The target was bacterial uL23, a protein of the large ribosomal subunit. Its site combined a hydrophobic patch with exposed backbone and charged edges. All structures and binding outcomes here were computed, not measured.

Target sequence: MKLAVILKRAILTERSVRATPAGVYTFEVDPAATKGEIGAAVERLFKVKVVRVRTAMLEGKTKRVGRLKREITGSRRKKASVRLAPGQTIALFQTEGEGKV

Starting minibinder, the first incumbent: PDFYEEIQRAIKEGRKKGNFKEILEALKEIYKRVKSEEDKEIVLVYLKFVYQIMGDPEVYKFFLQQ

Structure prediction before any mutation:
């Protein structure tokens, strides 16, 4: 499974952003992606060591198909929380932390 | 491999200035230079994340030192 398919987007809310100084980063991931695949994708993309992956399923978006007037619930979404080894960060998403370098 | 360090340097410099557009432009240049499809995919994922940050004012303010 390709990296872009596994890691669909970063989840950047006030809560998730506050966790980044502690080495915890949250992503929306492919519902079919396993914890192992998610961890490997993050490790390969950011060249970090992942020590924990937690996942949770979210409800899919419901929308109406105009032609058919049927309600369709989109695929369930999957959220993954990824903890990095101590001392490691992802600079792109870091909001606080070491300001010196 | 060296492109990874280039990515990180561009991110750190842009973050210091509060200039995500500079990061975006640097990533586009790196994308043009990397050869393998695997490396291009990595850069595209970084581009996607930077675009995501810039495209959401609520998110963007966290990265501009609110």
């Amino acid at each position: 499974m390709k990296l872009a398919v596994i890691l669909k987007r970063a989840i950047l809310t006030e809560r998730s952003v506050r966790a980044t100084p502690a080495g915890v980063y949250t992503f929306e991931v492919d519902p079919a992606a396993t914890k192992g695949e998610i961890g490997a994708a993050v490790e390969r993309l950011f060249k970090v060591k992942v020590v924990r992956v937690r996942t949770a399923m979210l409800e899919g978006k419901t929308k109406r198909v105009g032609r058919l007037k049927r309600e369709i619930t989109g695929s369930r979404r999957k959220k993954a929380s990824v903890r990095l080894a101590p001392g490691q960060t992802i600079a792109l998403f870091q909001t606080e932390g070491e300001g010196k370098v | 491999p060296d492109f990874y360090e280039e990515i990180q340097r561009a991110i750190k410099e842009g973050r210091k200035k509060g200039n995500f557009k500079e990061i975006l432009e640097a990533l586009k240049e790196i994308y043009k230079r990397v050869k393998s499809e695997e490396d291009k995919e990595i850069v595209l994922v970084y581009l996607k994340f930077v675009y995501q940050i810039m495209g959401d004012p609520e998110v963007y303010k966290f990265f501009l030192q609110q």

Target F27, L45, F46, L92 and F93 formed the patch, bordered by R44 and K47. The binder laid helix 3 across it, with helices 1 and 4 contacting the margins.

## Mutant 1

Y4D changed a helix 1 contact with target F46 and K47, while I42F, V45S and Y46W changed helix 3 residues around target L45. The mutant ranked level with the incumbent and was set aside. Binder D4 formed a salt bridge with target K47 and the tryptophan reached target L92, perhaps offsetting the serine's lost packing on target L3 and A4.

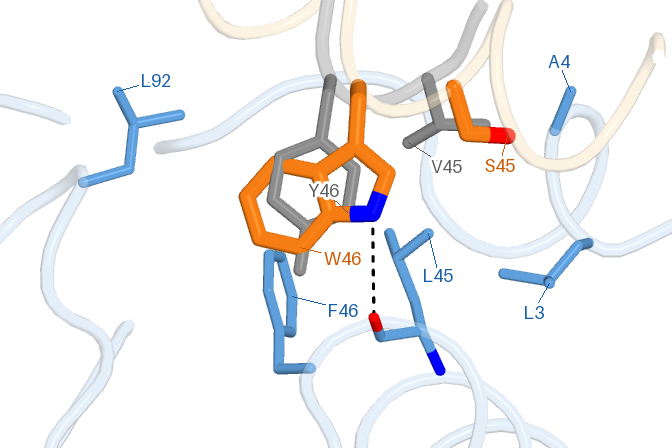
Y46W and V45S near target L3, L45 and L92, with old side chains gray, new ones orange and target residues blue. Only one of the repeated predictions is pictured each time, with dashes for its possible hydrogen bonds; a bond that most other predictions lack is treated as absent in the text.

## Mutant 2

The replacements were R15K, I42E, F63L and Q65E. The arginine had hydrogen-bonded to target backbone at A91, L92 and Q94; the others had touched target L45, F93 or T95. The prediction hardly moved, so the incumbent stayed. New salt bridges, from the lysine to target E96 and from binder E42 to target R44 and K47, brought no evident net benefit.

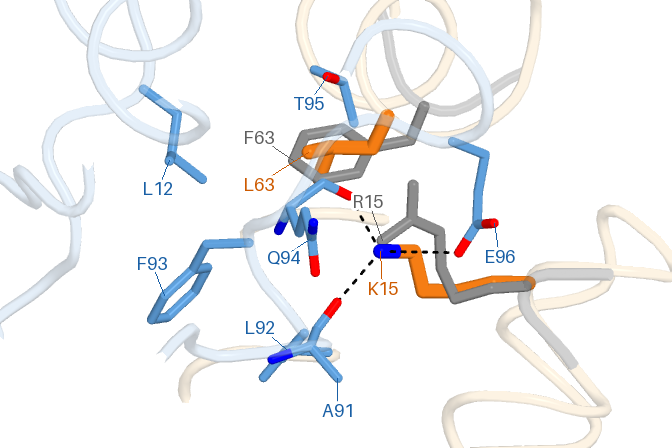
R15K and F63L beside target A91, F93, Q94 and E96.

## Mutant 3

F49W enlarged the helix 3 ring seated against target R9, A10, F27, F46 and F93. Y46L replaced a hydrogen-bond donor to target L45, and F20I a marginal contact. This mutant ranked worse. The leucine lacked that hydrogen bond, and binder K48 lost its bonds to target backbone. Those losses, or crowding by the tryptophan, may have been responsible.

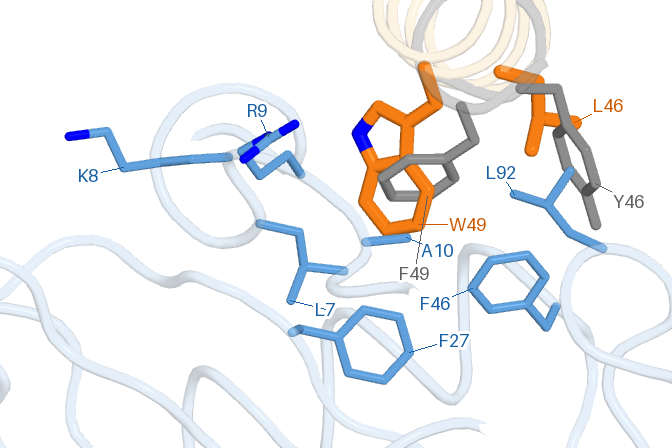
F49W and Y46L among target A10, F27, F46 and L92.

## Mutant 4

Y4E and I11A altered helix 1 contacts around target K47 and L92, and F62Y a helix 4 contact with target T13, E14 and V17. K16S lay outside the interface. The set was predicted to be harmless but was not kept. The glutamate paired with target R44 and K47, possibly compensating for reduced packing by the alanine and tyrosine.

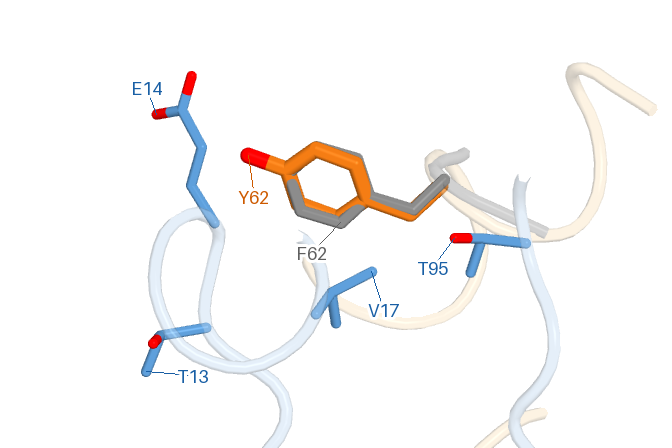
F62Y beside target T13, E14 and V17.

## Mutant 5

Y46W returned with K48R and V59I. The tyrosine had hydrogen-bonded to target backbone at L45, the lysine had done so at A4, L7 and K8, and the valine had touched target L12. The mutant came out even, leaving the incumbent in place. All those interactions survived, consistent with conservative chemistry, and the tryptophan again reached target L92.

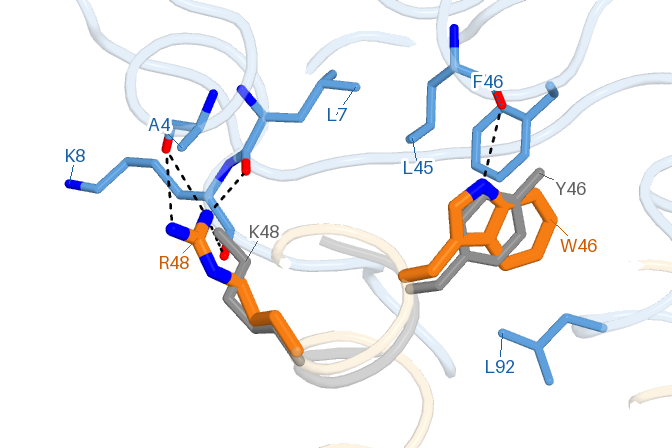
Y46W and K48R with target A4, L7, K8, L45 and L92.

## Mutant 6

F49R and V50I changed residues on the hydrophobic patch, E38Q neutralized the partner of target R44, and K16Q changed a noncontacting residue. The mutant ranked far worse. It could not be placed reliably on the target, so its contacts were unknown. Burying arginine's charge in the patch was a plausible cause, though not an isolated one.

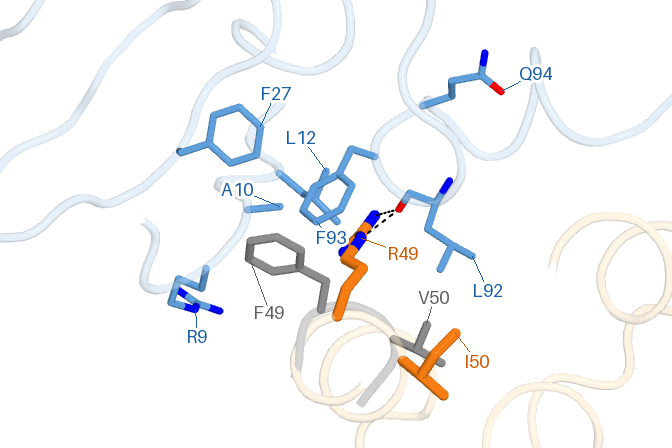
F49R and V50I with target F27, L92 and F93.

## Mutant 7

F49L and F62L removed rings from the patch and from beside target V17, while F3M lay off the interface. The modelled interaction was about as strong, and the incumbent remained. Binder L49 touched target F46, L92 and F93, and binder L62 retained its predecessor's partners, suggesting that neither position required aromaticity.

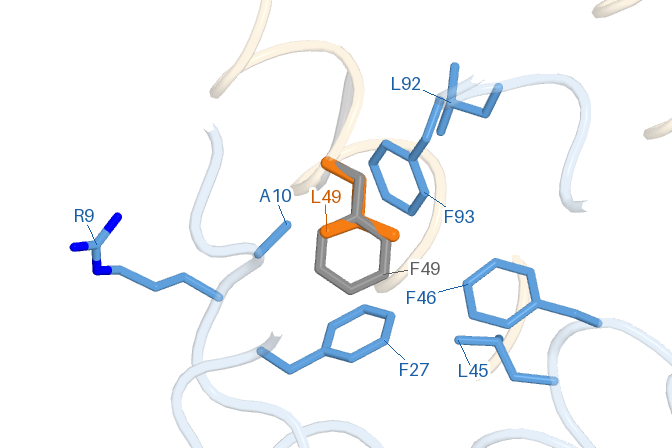
F49L among target F27, F46, L92 and F93.

## Mutant 8

F49I and F62W replaced the same rings on the patch and by target V17, alongside K12M at a noncontacting position. With no real change in rank, nothing was carried forward. The isoleucine met target A10, L92 and F93, while the tryptophan kept only target V17. Partial hydrophobic coverage apparently sufficed.

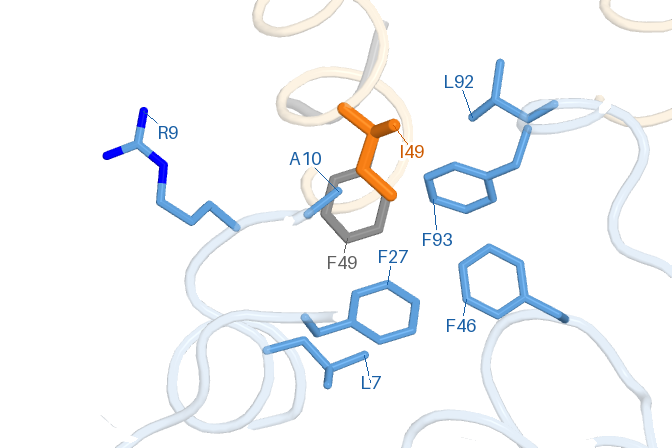
F49I near target A10, L92 and F93.

## Mutant 9

Y4F removed the hydroxyl that had bonded to target F46's backbone, and F49M and F62L replaced the rings on the patch and by target V17. The prediction was level again, and the incumbent held. Methionine lay against target F27, F46 and F93, probably serving as a flexible nonpolar substitute.

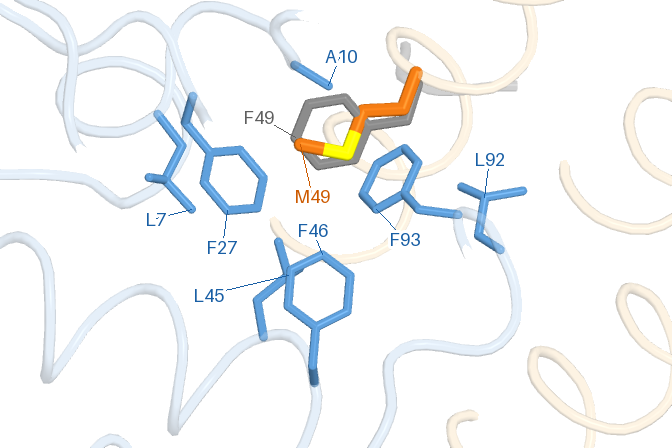
F49M among target F27, F46 and F93.

## Mutant 10

Y4F and F62L, at residues touching target F46 and V17 respectively, were combined with K48R at the backbone-binding lysine and K32R away from the interface. This mutant ranked better and became the incumbent. Binder R48 preserved the bonds to target A4, L7 and K8, and binder E41 added packing on target A4. These modest changes did not explain the gain, and all the replacements except K32R had appeared in level mutants.

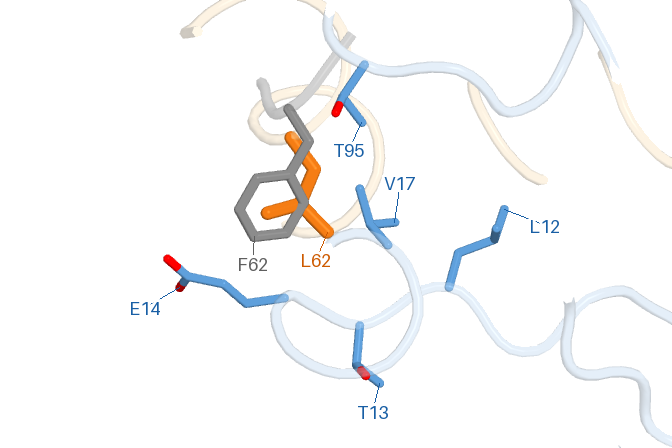
F62L beside target T13, E14 and V17.

## Mutant 11

D2S removed a loop residue's salt bridge to target K47. R15K changed the donor to target backbone around A91, and F63L a ring touching target L12, V17, F93 and T95. The mutant came out ahead in the prediction, and all three were kept. The lysine paired with target E96, while the leucine touched target V17 and F93 and made a backbone hydrogen bond to target E96. Engaging that loop may have helped, although similar contacts had brought mutant 2 no gain in different company.

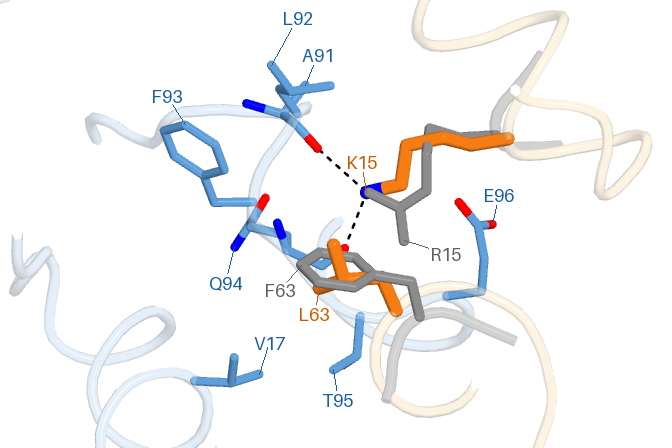
F63L and R15K near target V17, A91, F93 and E96.

## Mutant 12

Y46W and V59I revisited residues resting on target L45 and F46, and on target L12, respectively. Y51R changed a helix 3 residue without a steady partner. The modelled interaction got stronger, making this the incumbent. Tryptophan kept the hydrogen bond to target L45 and extended to target L92. That coverage may have contributed, but Y46W and V59I had left mutant 5 level, so Y51R or the changed background could have mattered.

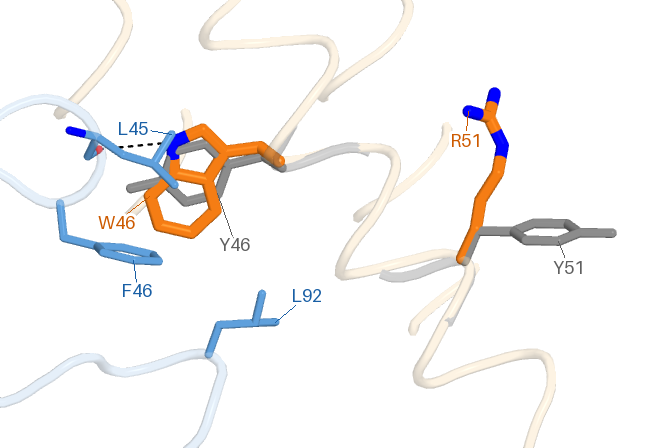
Y46W and Y51R with target L45, F46 and L92.

## Mutant 13

K21Q, E37D and E58R altered residues in helices 2, 3 and 4 that had no lasting target contact. They were predicted to be harmless and were not adopted. The new side chains also stayed clear of the target, which probably explained the indifference.

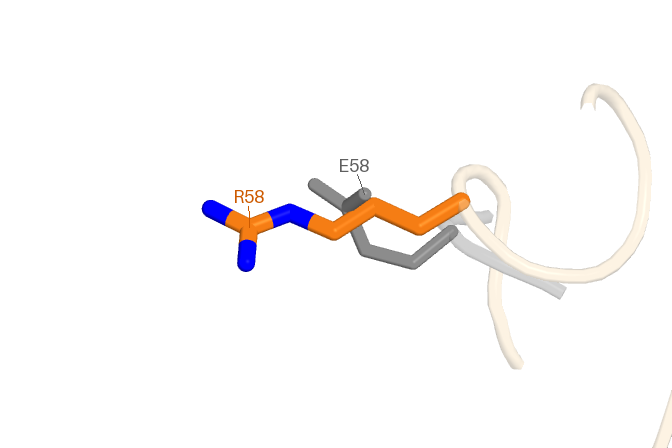
E58R, with no target residue near enough to draw.

## Mutant 14

E38R and E41R reversed the charges of residues that had engaged target R44 and the backbone of target L3 and A4. L63N changed a contact with target F93 and E96, and K12F a noncontacting residue. The mutant fell far behind in the prediction. Binder R38 sat close to the like charge of target R44, while binder R41 and N63 disengaged. Repulsion, lost hydrogen bonds and lost packing could each have contributed.

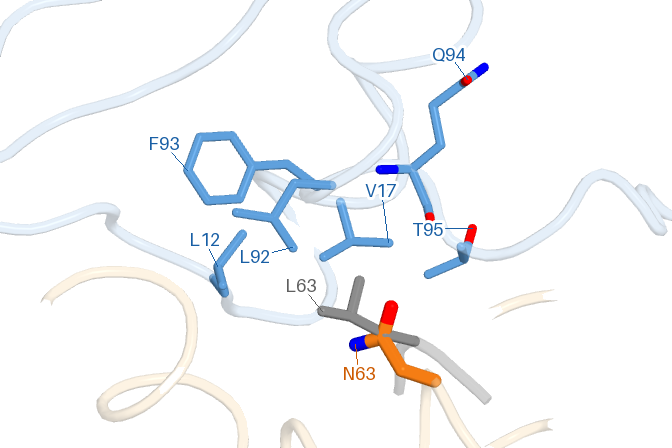
L63N near target V17, F93 and T95.

## Mutant 15

F49H put a more polar ring on the patch. In helix 4, L62V, L63M and L64A replaced leucines that had, respectively, packed around target V17, touched target F93 and grazed target E96. The combination was predicted to diminish binding greatly. Histidine kept only target A10 and F93, and valine only target V17. Since smaller nonpolar residues had been tolerated at binder position 49, polarity seemed a likelier problem there than size, though the helix 4 changes may have shared the blame.

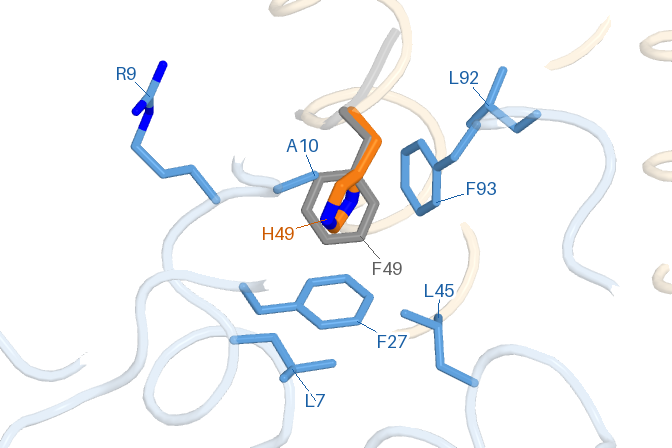
F49H among target A10, F27, L45 and F93.

## Mutant 16

K16R and E37D changed residues outside the interface, and L64S one that had only brushed target E96. The ranking was essentially unchanged, and the incumbent stayed. The arginine and serine merely skimmed target E96, probably too lightly to matter.

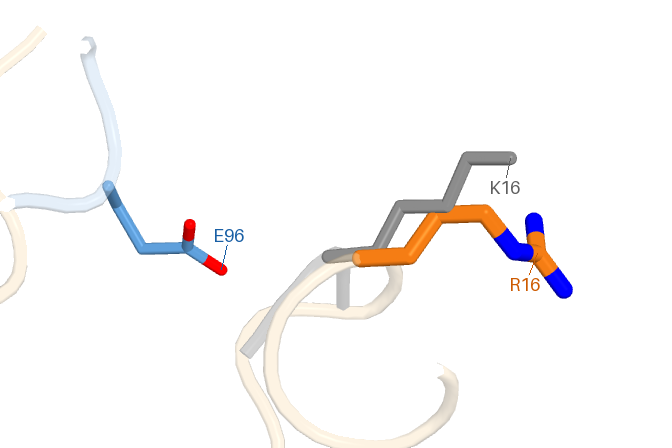
K16R near target E96.

## What the predictions favored

Mutant 12 was the best design overall and ranked far better than the start, with a confidently predicted interface. It carried D2S, Y4F, R15K, K32R, Y46W, K48R, Y51R, V59I, F62L and F63L.

Final sequence: PSFFEEIQRAIKEGKKKGNFKEILEALKEIYRRVKSEEDKEIVLVWLRFVRQIMGDPEIYKLLLQQ

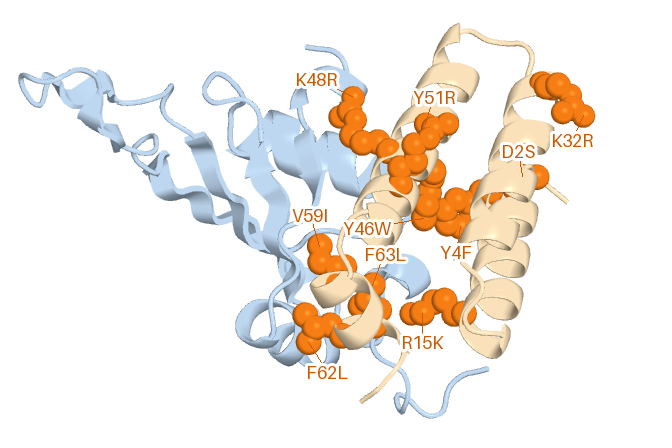
The final complex, with the target pale blue, the binder pale orange and side chains that differ from the start as orange spheres.

The predictions favored a nonpolar helix 3 face, with binder I42, V45, W46, F49, V50 and I53 covering the patch. Position 49 held phenylalanine but tolerated leucine, isoleucine or methionine. Position 46 suited an aromatic hydrogen-bond donor. Hydrophobic binder residues F4, I11, I59, L62 and L63 covered the margins.

Around this core, the favored design used polar side chains to grip target backbone: binder E41 at target L3 and A4, binder R48 at target A4 and L7, binder Q52 at target A10, and binder K15 at target A91 and Q94. Acidic binder E38 complemented target R44.

Because replacements always came in groups, individual liabilities remained inferences. On the binder, the predictions argued against charged, polar or oversized residues at 49, loss of the donor at 46, positive charge at 38 and 41, and a small polar side chain at 63.